Target, a DUF3168 domain-containing protein from Galactobacter valiniphilus: MADPSAIVMAVLQGVPGLTGGVYDGQVPDTIPTTGQGKFVKPYAVLWAGTGDDIPAERDLTRLSAADVLDWRPQVTVVGPSGAVCRDGARAVLAALRNLHVGGGWLIPDADHNRQLSPIPDNTVTPVRMFMPLRFRLVTTQ

Starting antibody Fv: VH: EVQLLESGPGLVKPSQTLSLTCTVSGGSISSGSYYWSWIRQHPGKGLEWIGYIYPDGDTNYNPSLKSRVAMSVDTSKNQFSLTLSSVTAADTAVYYCARTTIMTGALDIWGQGTLVTVSS VL: DIQMTQSPSSLSASVGDRVTIACRASQSIYNALNWYQQKPGKAPKLLIYAASTLQSGVPSRFSGSGSGTDFTLTISSVRPEDFATYFCQQVRKHPYTFGQGTKVDIK

The two are predicted to dock like this:
């Protein structure tokens, strides 16, 4: 079974406009900026774990699934403005929604994600805006 | 309503420099939400992406043209410009300026286009 | 460079027909594909971005599908104003590249 995190990373690297890069489990050492330093280049960070199994005996509909992997990755989108950050979030959602990985599907946490607004990080220059998107992968092990 | 309009000479002699300006109205070129792009269309042929410029002057050019292309932005005039040096007949085309949405790469607003003919 | 190949190069259709245009990328571009319509003497107009997302103001008879290397633009019921040339464009990697175009003629 291919590593779900590696597949998600490859898909994120295909999102146009993430010119600041896509990072796995860490923020970039240096804030990626345009050549003049005025704007953050959009980037994304995957925060992933290994996931947990959900025992099949707790699923009263065992006919529908044997086991479910409880993997809940987060993708943090970073941009130079609220507008670009929201556009980045939409692009990441479009790229990852219903992605088939590891024998399952990556499903956005719509209730959490719907409530998000771009959050400023004013501790750095140039300012960066970020949105932490949440997903759940549903698989059978 | 954001509109883009190309301007510049329609006839350029071989070996000279082609120079075009795109004027943006109904919106600001200084917005960090867009790239400002040049595309050309050769007679009877398809579209060729030349490159784009970001409001702070950062550029990305088609490698096939990179040695001859320069772009600039003038935020006080709400304009961005293209130069293409050492032109030949192969550079004859309709030149378009366009606005590019950063996260989709989509050219969502185009100018009307201007024909540039390279001829003796 | 990523090459984009459209098929067919041209087609004829009657008003009301379903029209399908294919676009194939030389390597995976995920969903980083845009579609444009160009009428004679006019600039191209954006129809679809991110493979399947309809641009605001574009009629719902237009739709896009596909991912990876194979993409399709569909016009569910062709109208006289759809007589045009259609281009796909990949935006996965610089330089951004276009397909060679598909001309749709009305019978």

The site spanned a helix end and loop at target Ala10 to Thr19, a loop carrying Thr34, Phe39 and Pro42, and a mostly helical stretch from Pro80 to Ala95. Heavy-chain Tyr54, Asp56 and Asp58 in CDR-H2 met the target's Thr34 loop, heavy-chain Met103 in CDR-H3 sat between the three segments, and the light chain covered the area around target Gly14 and Pro16.

Numbering runs sequentially along each chain. All structures and binding effects here were model predictions, and experiments might show something different.

## Design 1: CDR-H3 and CDR-L2

With heavy-chain Met103Phe + light-chain Ser52Asp, the antibody was predicted to bind about as well as its parent, the best design so far, so neither mutation was kept. The ring retained methionine's contacts with target Gly17, Leu18, Pro42, Val84, Asp87 and Gly88 and added Ala91, suggesting room for another large hydrophobic residue. Some contacts elsewhere slipped, and light-chain position 52 stayed off the target.

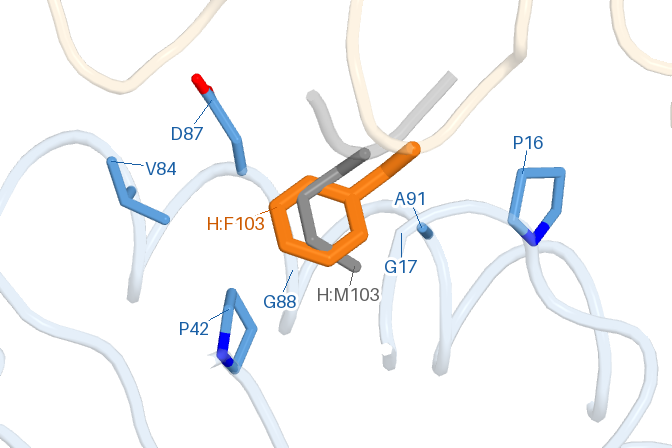
Heavy-chain Met103Phe, old side chain in gray and new in orange, with target residues including Pro42, Val84 and Ala91 in blue. These views use one predicted model apiece and draw its polar contacts as dashes; the description keeps to bonds found in a majority of the models.

## Design 2: CDR-H3

Heavy-chain Ile102Leu + Gly105Asp made predicted binding far weaker. Ile102 had only grazed target Pro16, Gly17 and Pro42, and Gly105 had no stable contact. The variant could not be placed reliably, so any explanation is tentative, but replacing glycine with a charged residue may have disturbed the loop.

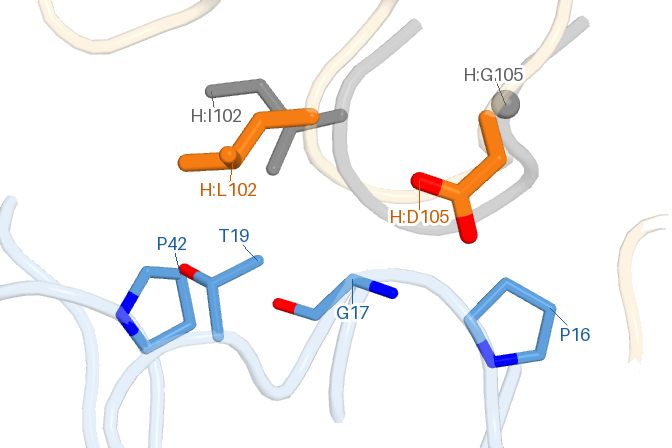
Heavy-chain Ile102Leu + Gly105Asp with target Pro16, Gly17, Thr19 and Pro42.

## Design 3: CDR-H2 and CDR-L3

Compared with the parent, heavy-chain Asp56Asn + light-chain Arg92Ile gave much looser modelled binding and no dependable structure. Asp56 had hydrogen-bonded to target Thr34, and Arg92 to the backbone of target Gln13. Both mutations removed a charge, and their effects could not be separated.

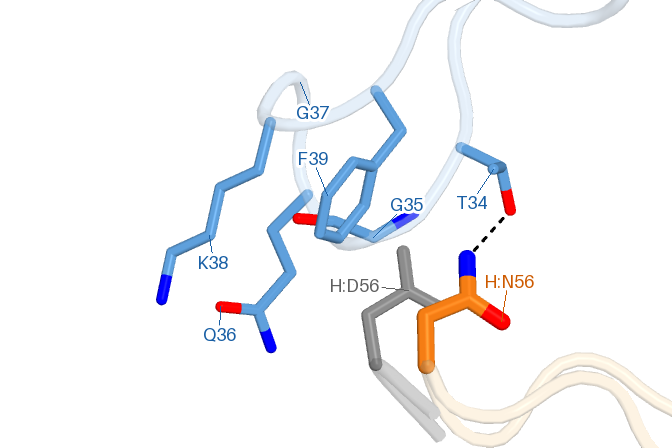
Heavy-chain Asp56Asn beside the target loop from Thr34 to Phe39.

## Design 4: CDR-H1 and CDR-H2

Swapping in heavy-chain Ser33Phe + Asp56Glu left a far weaker predicted binder, its placement uncertain. Ser33 had brushed target Ser81, Ala83 and Val84, where a ring might not fit. Glutamate kept Asp56's charge, but its extra length may have spoiled the bond to target Thr34.

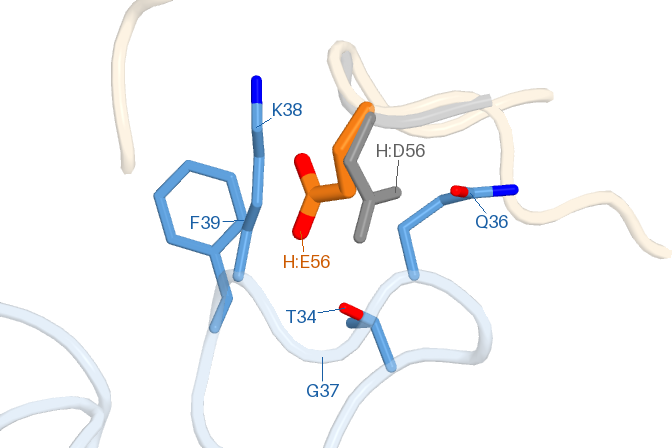
Heavy-chain Asp56Glu, laid onto the parent's pose, near target Thr34, Gln36 and Phe39.

## Design 5: CDR-H3 and CDR-L3

Heavy-chain Met103Gln + light-chain Arg92Thr sharply weakened computed binding, and no reliable complex emerged. Glutamine is about methionine's size but polar, plausibly a poor match for target Leu18, Pro42 and Val84. Losing the arginine's bond to target Gln13 may also have mattered.

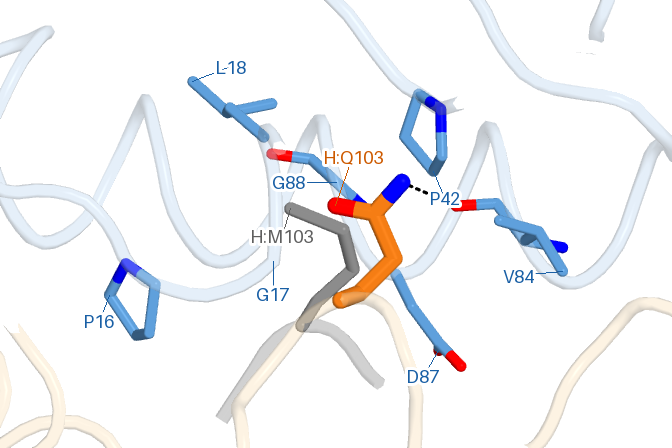
Heavy-chain Met103Gln among target Gly17, Leu18, Pro42 and Val84.

## Design 6: CDR-H2 and CDR-H3

The predicted verdict on heavy-chain Asp56Pro + Thr101Val was detrimental. Proline touched only target Phe39, giving up the hydrogen bond to Thr34, while valine lost a faint contact with target Asp87. Heavy-chain Tyr54 also came away from target Thr34 and Phe39, suggesting a wider loosening of CDR-H2.

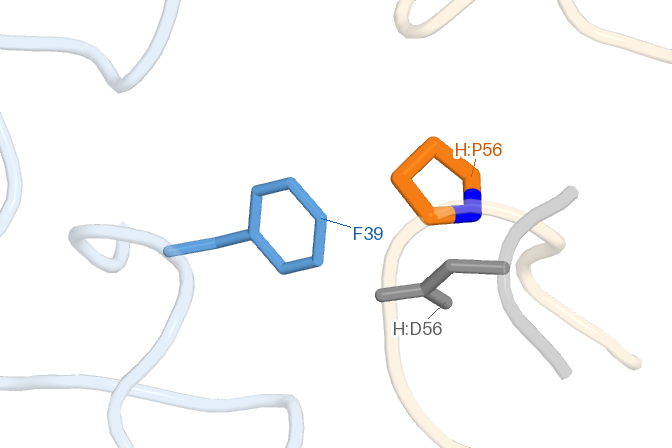
Heavy-chain Asp56Pro and target Phe39, with the parent laid onto the new pose.

## Design 7: CDR-H3 and CDR-L1

With heavy-chain Ile102Asp + light-chain Asn31Thr, the antibody was expected to bind much as before, and the parent stayed. Asp102 settled against target Pro42 and Val84, and heavy-chain Ser33 gained a hydrogen bond to target Ser81. Losses perhaps offset this: heavy-chain Tyr54 left target Phe39, light-chain Val91 left target Pro16, and Thr31 made no lasting contact.

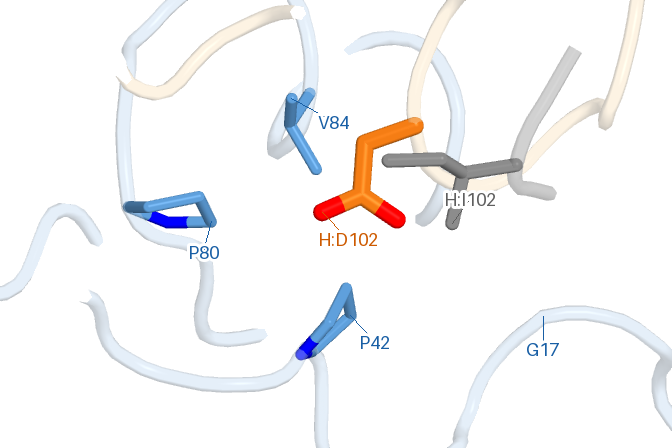
Heavy-chain Ile102Asp with target Gly17, Pro42, Pro80 and Val84.

## Design 8: CDR-L1 and CDR-L3

Given light-chain Asn31Phe + His94Leu, the antibody was predicted to bind more strongly, and it became the parent. Asn31 had scarcely reached target Ala95, whereas phenylalanine lay against Gly14, Val15 and Ala95. Covering this nonpolar patch probably explained the gain, since light-chain position 94 made no steady contact either way, although neither mutation was tried alone.

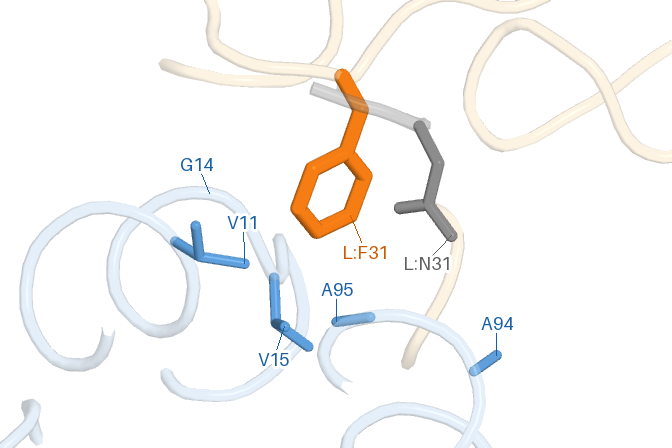
Light-chain Asn31Phe with target Val11, Gly14, Val15 and Ala95.

## Design 9: CDR-H3 and CDR-L3

Against the new parent, heavy-chain Thr104Asn + light-chain Val91Ile produced roughly equivalent modelled binding and was not carried forward. Isoleucine rested on target Pro16 as valine had, while Asn104 lost a marginal touch there. Added contacts from heavy-chain Ser33 and Met103 brought no clear benefit.

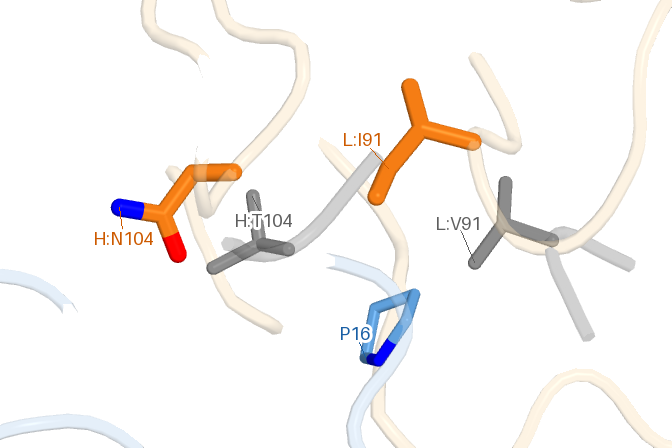
Light-chain Val91Ile + heavy-chain Thr104Asn around target Pro16.

## Design 10: CDR-H2

Introducing heavy-chain Asp56Asn + Asp58Arg left a much poorer predicted binder with no trustworthy pose. Both aspartates had touched target Thr34. Replacing them with an amide and a long cation may have been unfavorable near target Lys38 and Lys41.

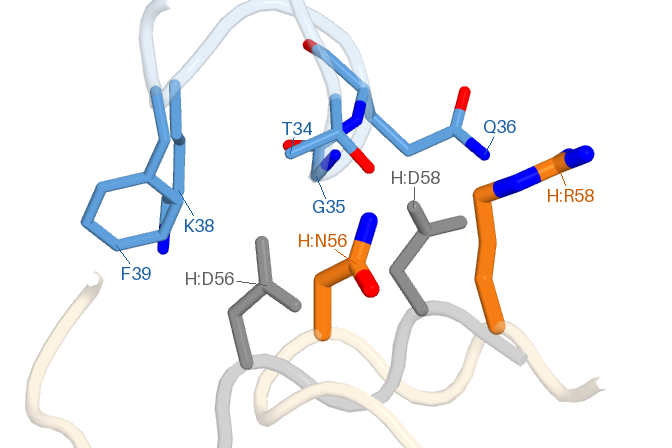
Heavy-chain Asp56Asn + Asp58Arg with target Thr34, Lys38 and Phe39.

## Design 11: CDR-H1 and CDR-H3

Heavy-chain Tyr35Trp + Met103Ser greatly weakened computed binding and left the complex unresolved. Serine was probably too small and polar to fill methionine's place among target Gly17, Pro42 and Ala91. The bulkier tryptophan, where Tyr35 had skimmed target Thr19, could also have contributed.

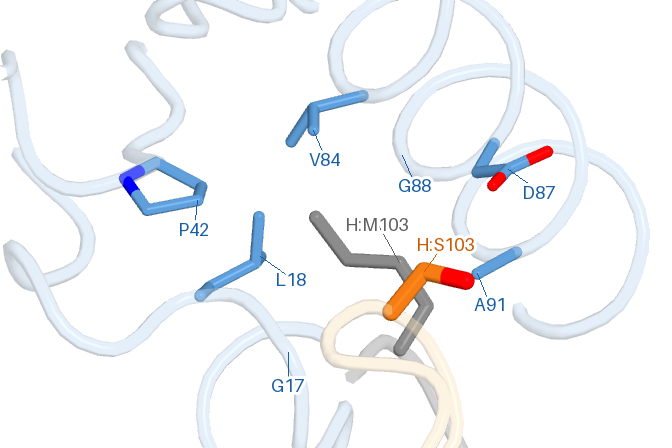
Heavy-chain Met103Ser among target Gly17, Pro42, Asp87 and Ala91.

## Design 12: CDR-H2 and CDR-L1

The prediction for heavy-chain Gly57Leu + light-chain Tyr30Glu was unfavorable. Leu57 reached target Gln36 and the heavy chain gained hydrogen bonds, but the light chain lost ground. Tyr30 had covered target Ala10 and Gly14, whereas glutamate hardly met Gly14, and light-chain Phe31 lost target Ala95. A charge may have suited this nonpolar surface poorly.

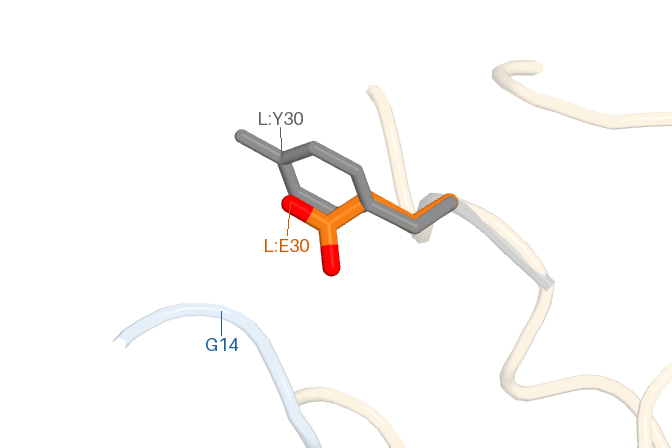
Light-chain Tyr30Glu and target Gly14, with the parent laid onto the new pose.

## Design 13: CDR-H1 and CDR-H2

With heavy-chain Gly32Glu + Pro55Leu, the antibody was predicted to bind more tightly, and it became the parent. Both positions had made little or no contact. Now both pressed on target Phe39, with Glu32 also reaching target Ser81. Enclosing that ring plausibly helped, as may a new backbone-to-backbone hydrogen bond between heavy-chain Met103 and target Gly17.

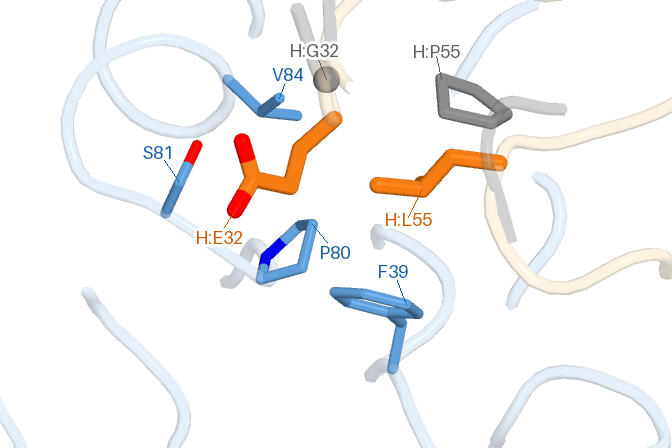
Heavy-chain Gly32Glu + Pro55Leu with target Phe39, Pro80, Ser81 and Val84.

## Design 14: CDR-L1 and CDR-L3

Light-chain Tyr30Val + Arg92Leu made modelled binding stronger, and both mutations were carried forward. Each new side chain lay against target Gly14, while tyrosine's contact with target Ala10 and arginine's bond to target Gln13 disappeared. The contacts alone did not explain the gain, though aliphatic side chains may fit well over the surface a glycine leaves open.

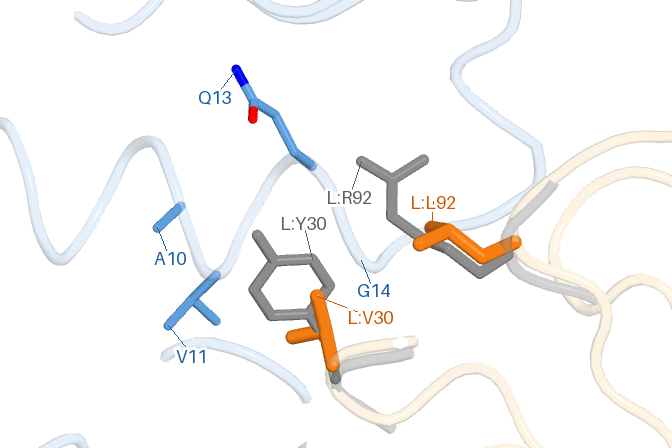
Light-chain Tyr30Val + Arg92Leu with target Ala10, Val11, Gln13 and Gly14.

## Design 15: CDR-H2 and CDR-L3

Relative to that parent, heavy-chain Tyr54Phe + light-chain Val91Phe produced far looser predicted binding. Phe54 still met target Thr34 and Phe39, and Phe91 still met target Pro16. However, heavy-chain Met103 lost its backbone bond, and CDR-L1 traded contacts at target Val11 and Gly14 for Pro16. The larger residue at 91 may have shifted the fit, but the missing tyrosine hydroxyl could not be ruled out.

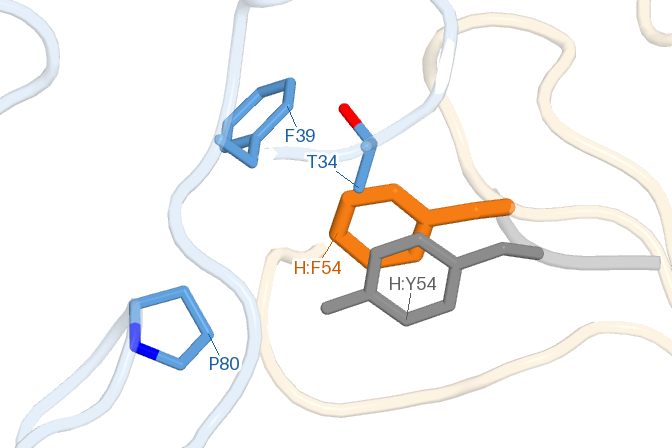
Heavy-chain Tyr54Phe with target Thr34, Phe39 and Pro80.

## Design 16: CDR-H1 and CDR-H2

Swapping in heavy-chain Glu32Gly + Asp58Arg left a far weaker computed binder that could not be positioned with confidence. Glycine removed the side chain that had met target Phe39 and Ser81. Arginine replaced an aspartate that had touched target Thr34 and hydrogen-bonded to the backbone of Gly35, echoing design 10.

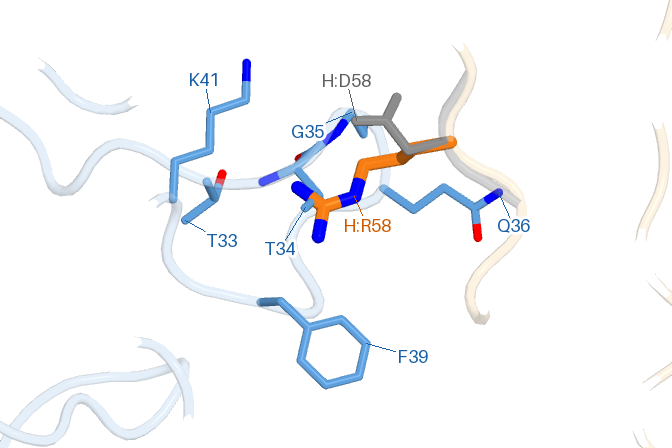
Heavy-chain Asp58Arg, laid onto the parent's pose, near target Thr34, Gly35 and Lys41.

## Design 17: CDR-H3 and CDR-L1

Heavy-chain Gly105Asp + light-chain Ala32Ser severely weakened predicted binding, leaving no credible pose. Both original residues had sat at the edge of target Pro16. Gly105Asp, shared with design 2, was the likelier cause, perhaps because a carboxylate had no room there.

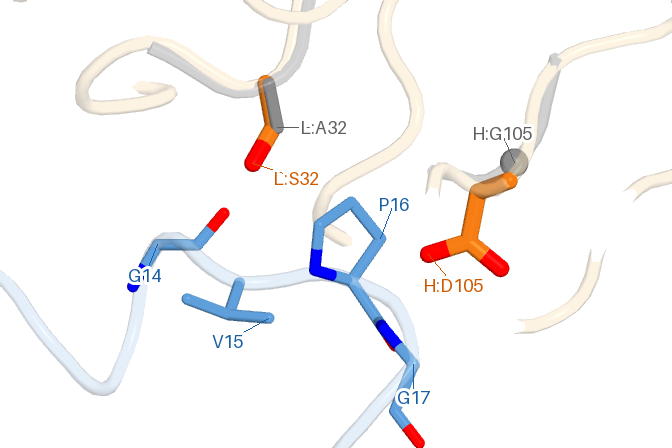
Heavy-chain Gly105Asp + light-chain Ala32Ser, laid onto the parent's pose, beside target Gly14 to Gly17.

## The resulting antibody

Design 14 was the best overall, with far better predicted binding than the start. It carried heavy-chain Gly32Glu + Pro55Leu and light-chain Tyr30Val + Asn31Phe + Arg92Leu + His94Leu.

Its sequence: VH: EVQLLESGPGLVKPSQTLSLTCTVSGGSISSESYYWSWIRQHPGKGLEWIGYIYLDGDTNYNPSLKSRVAMSVDTSKNQFSLTLSSVTAADTAVYYCARTTIMTGALDIWGQGTLVTVSS VL: DIQMTQSPSSLSASVGDRVTIACRASQSIVFALNWYQQKPGKAPKLLIYAASTLQSGVPSRFSGSGSGTDFTLTISSVRPEDFATYFCQQVLKLPYTFGQGTKVDIK

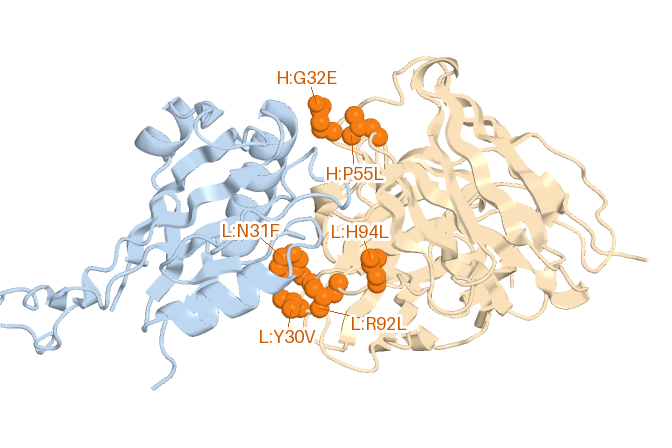
The final complex, with the target in pale blue, the antibody in pale orange and side chains that differ from the start as orange spheres.

## What this target wants

Mutations came in pairs, so preferences at single positions remain inferences. In the heavy chain, the predictions favored a large hydrophobic residue at 103, methionine or phenylalanine, between target Gly17, Pro42 and Ala91. They also favored short, hydrogen-bonding aspartates at 56 and 58 along the target's Thr34 loop, with heavy-chain Glu32, Tyr54 and Leu55 surrounding target Phe39.

In the light chain, they favored nonpolar cover for target Val11 to Pro16: phenylalanine at 31, aliphatic residues at 30 and 92, and valine or isoleucine at 91.

The predictions went against designs that replaced either of those aspartates, made heavy-chain 103 polar or put aspartate in place of heavy-chain Gly105, and against those with glutamate at light-chain 30 or phenylalanine at both heavy-chain 54 and light-chain 91.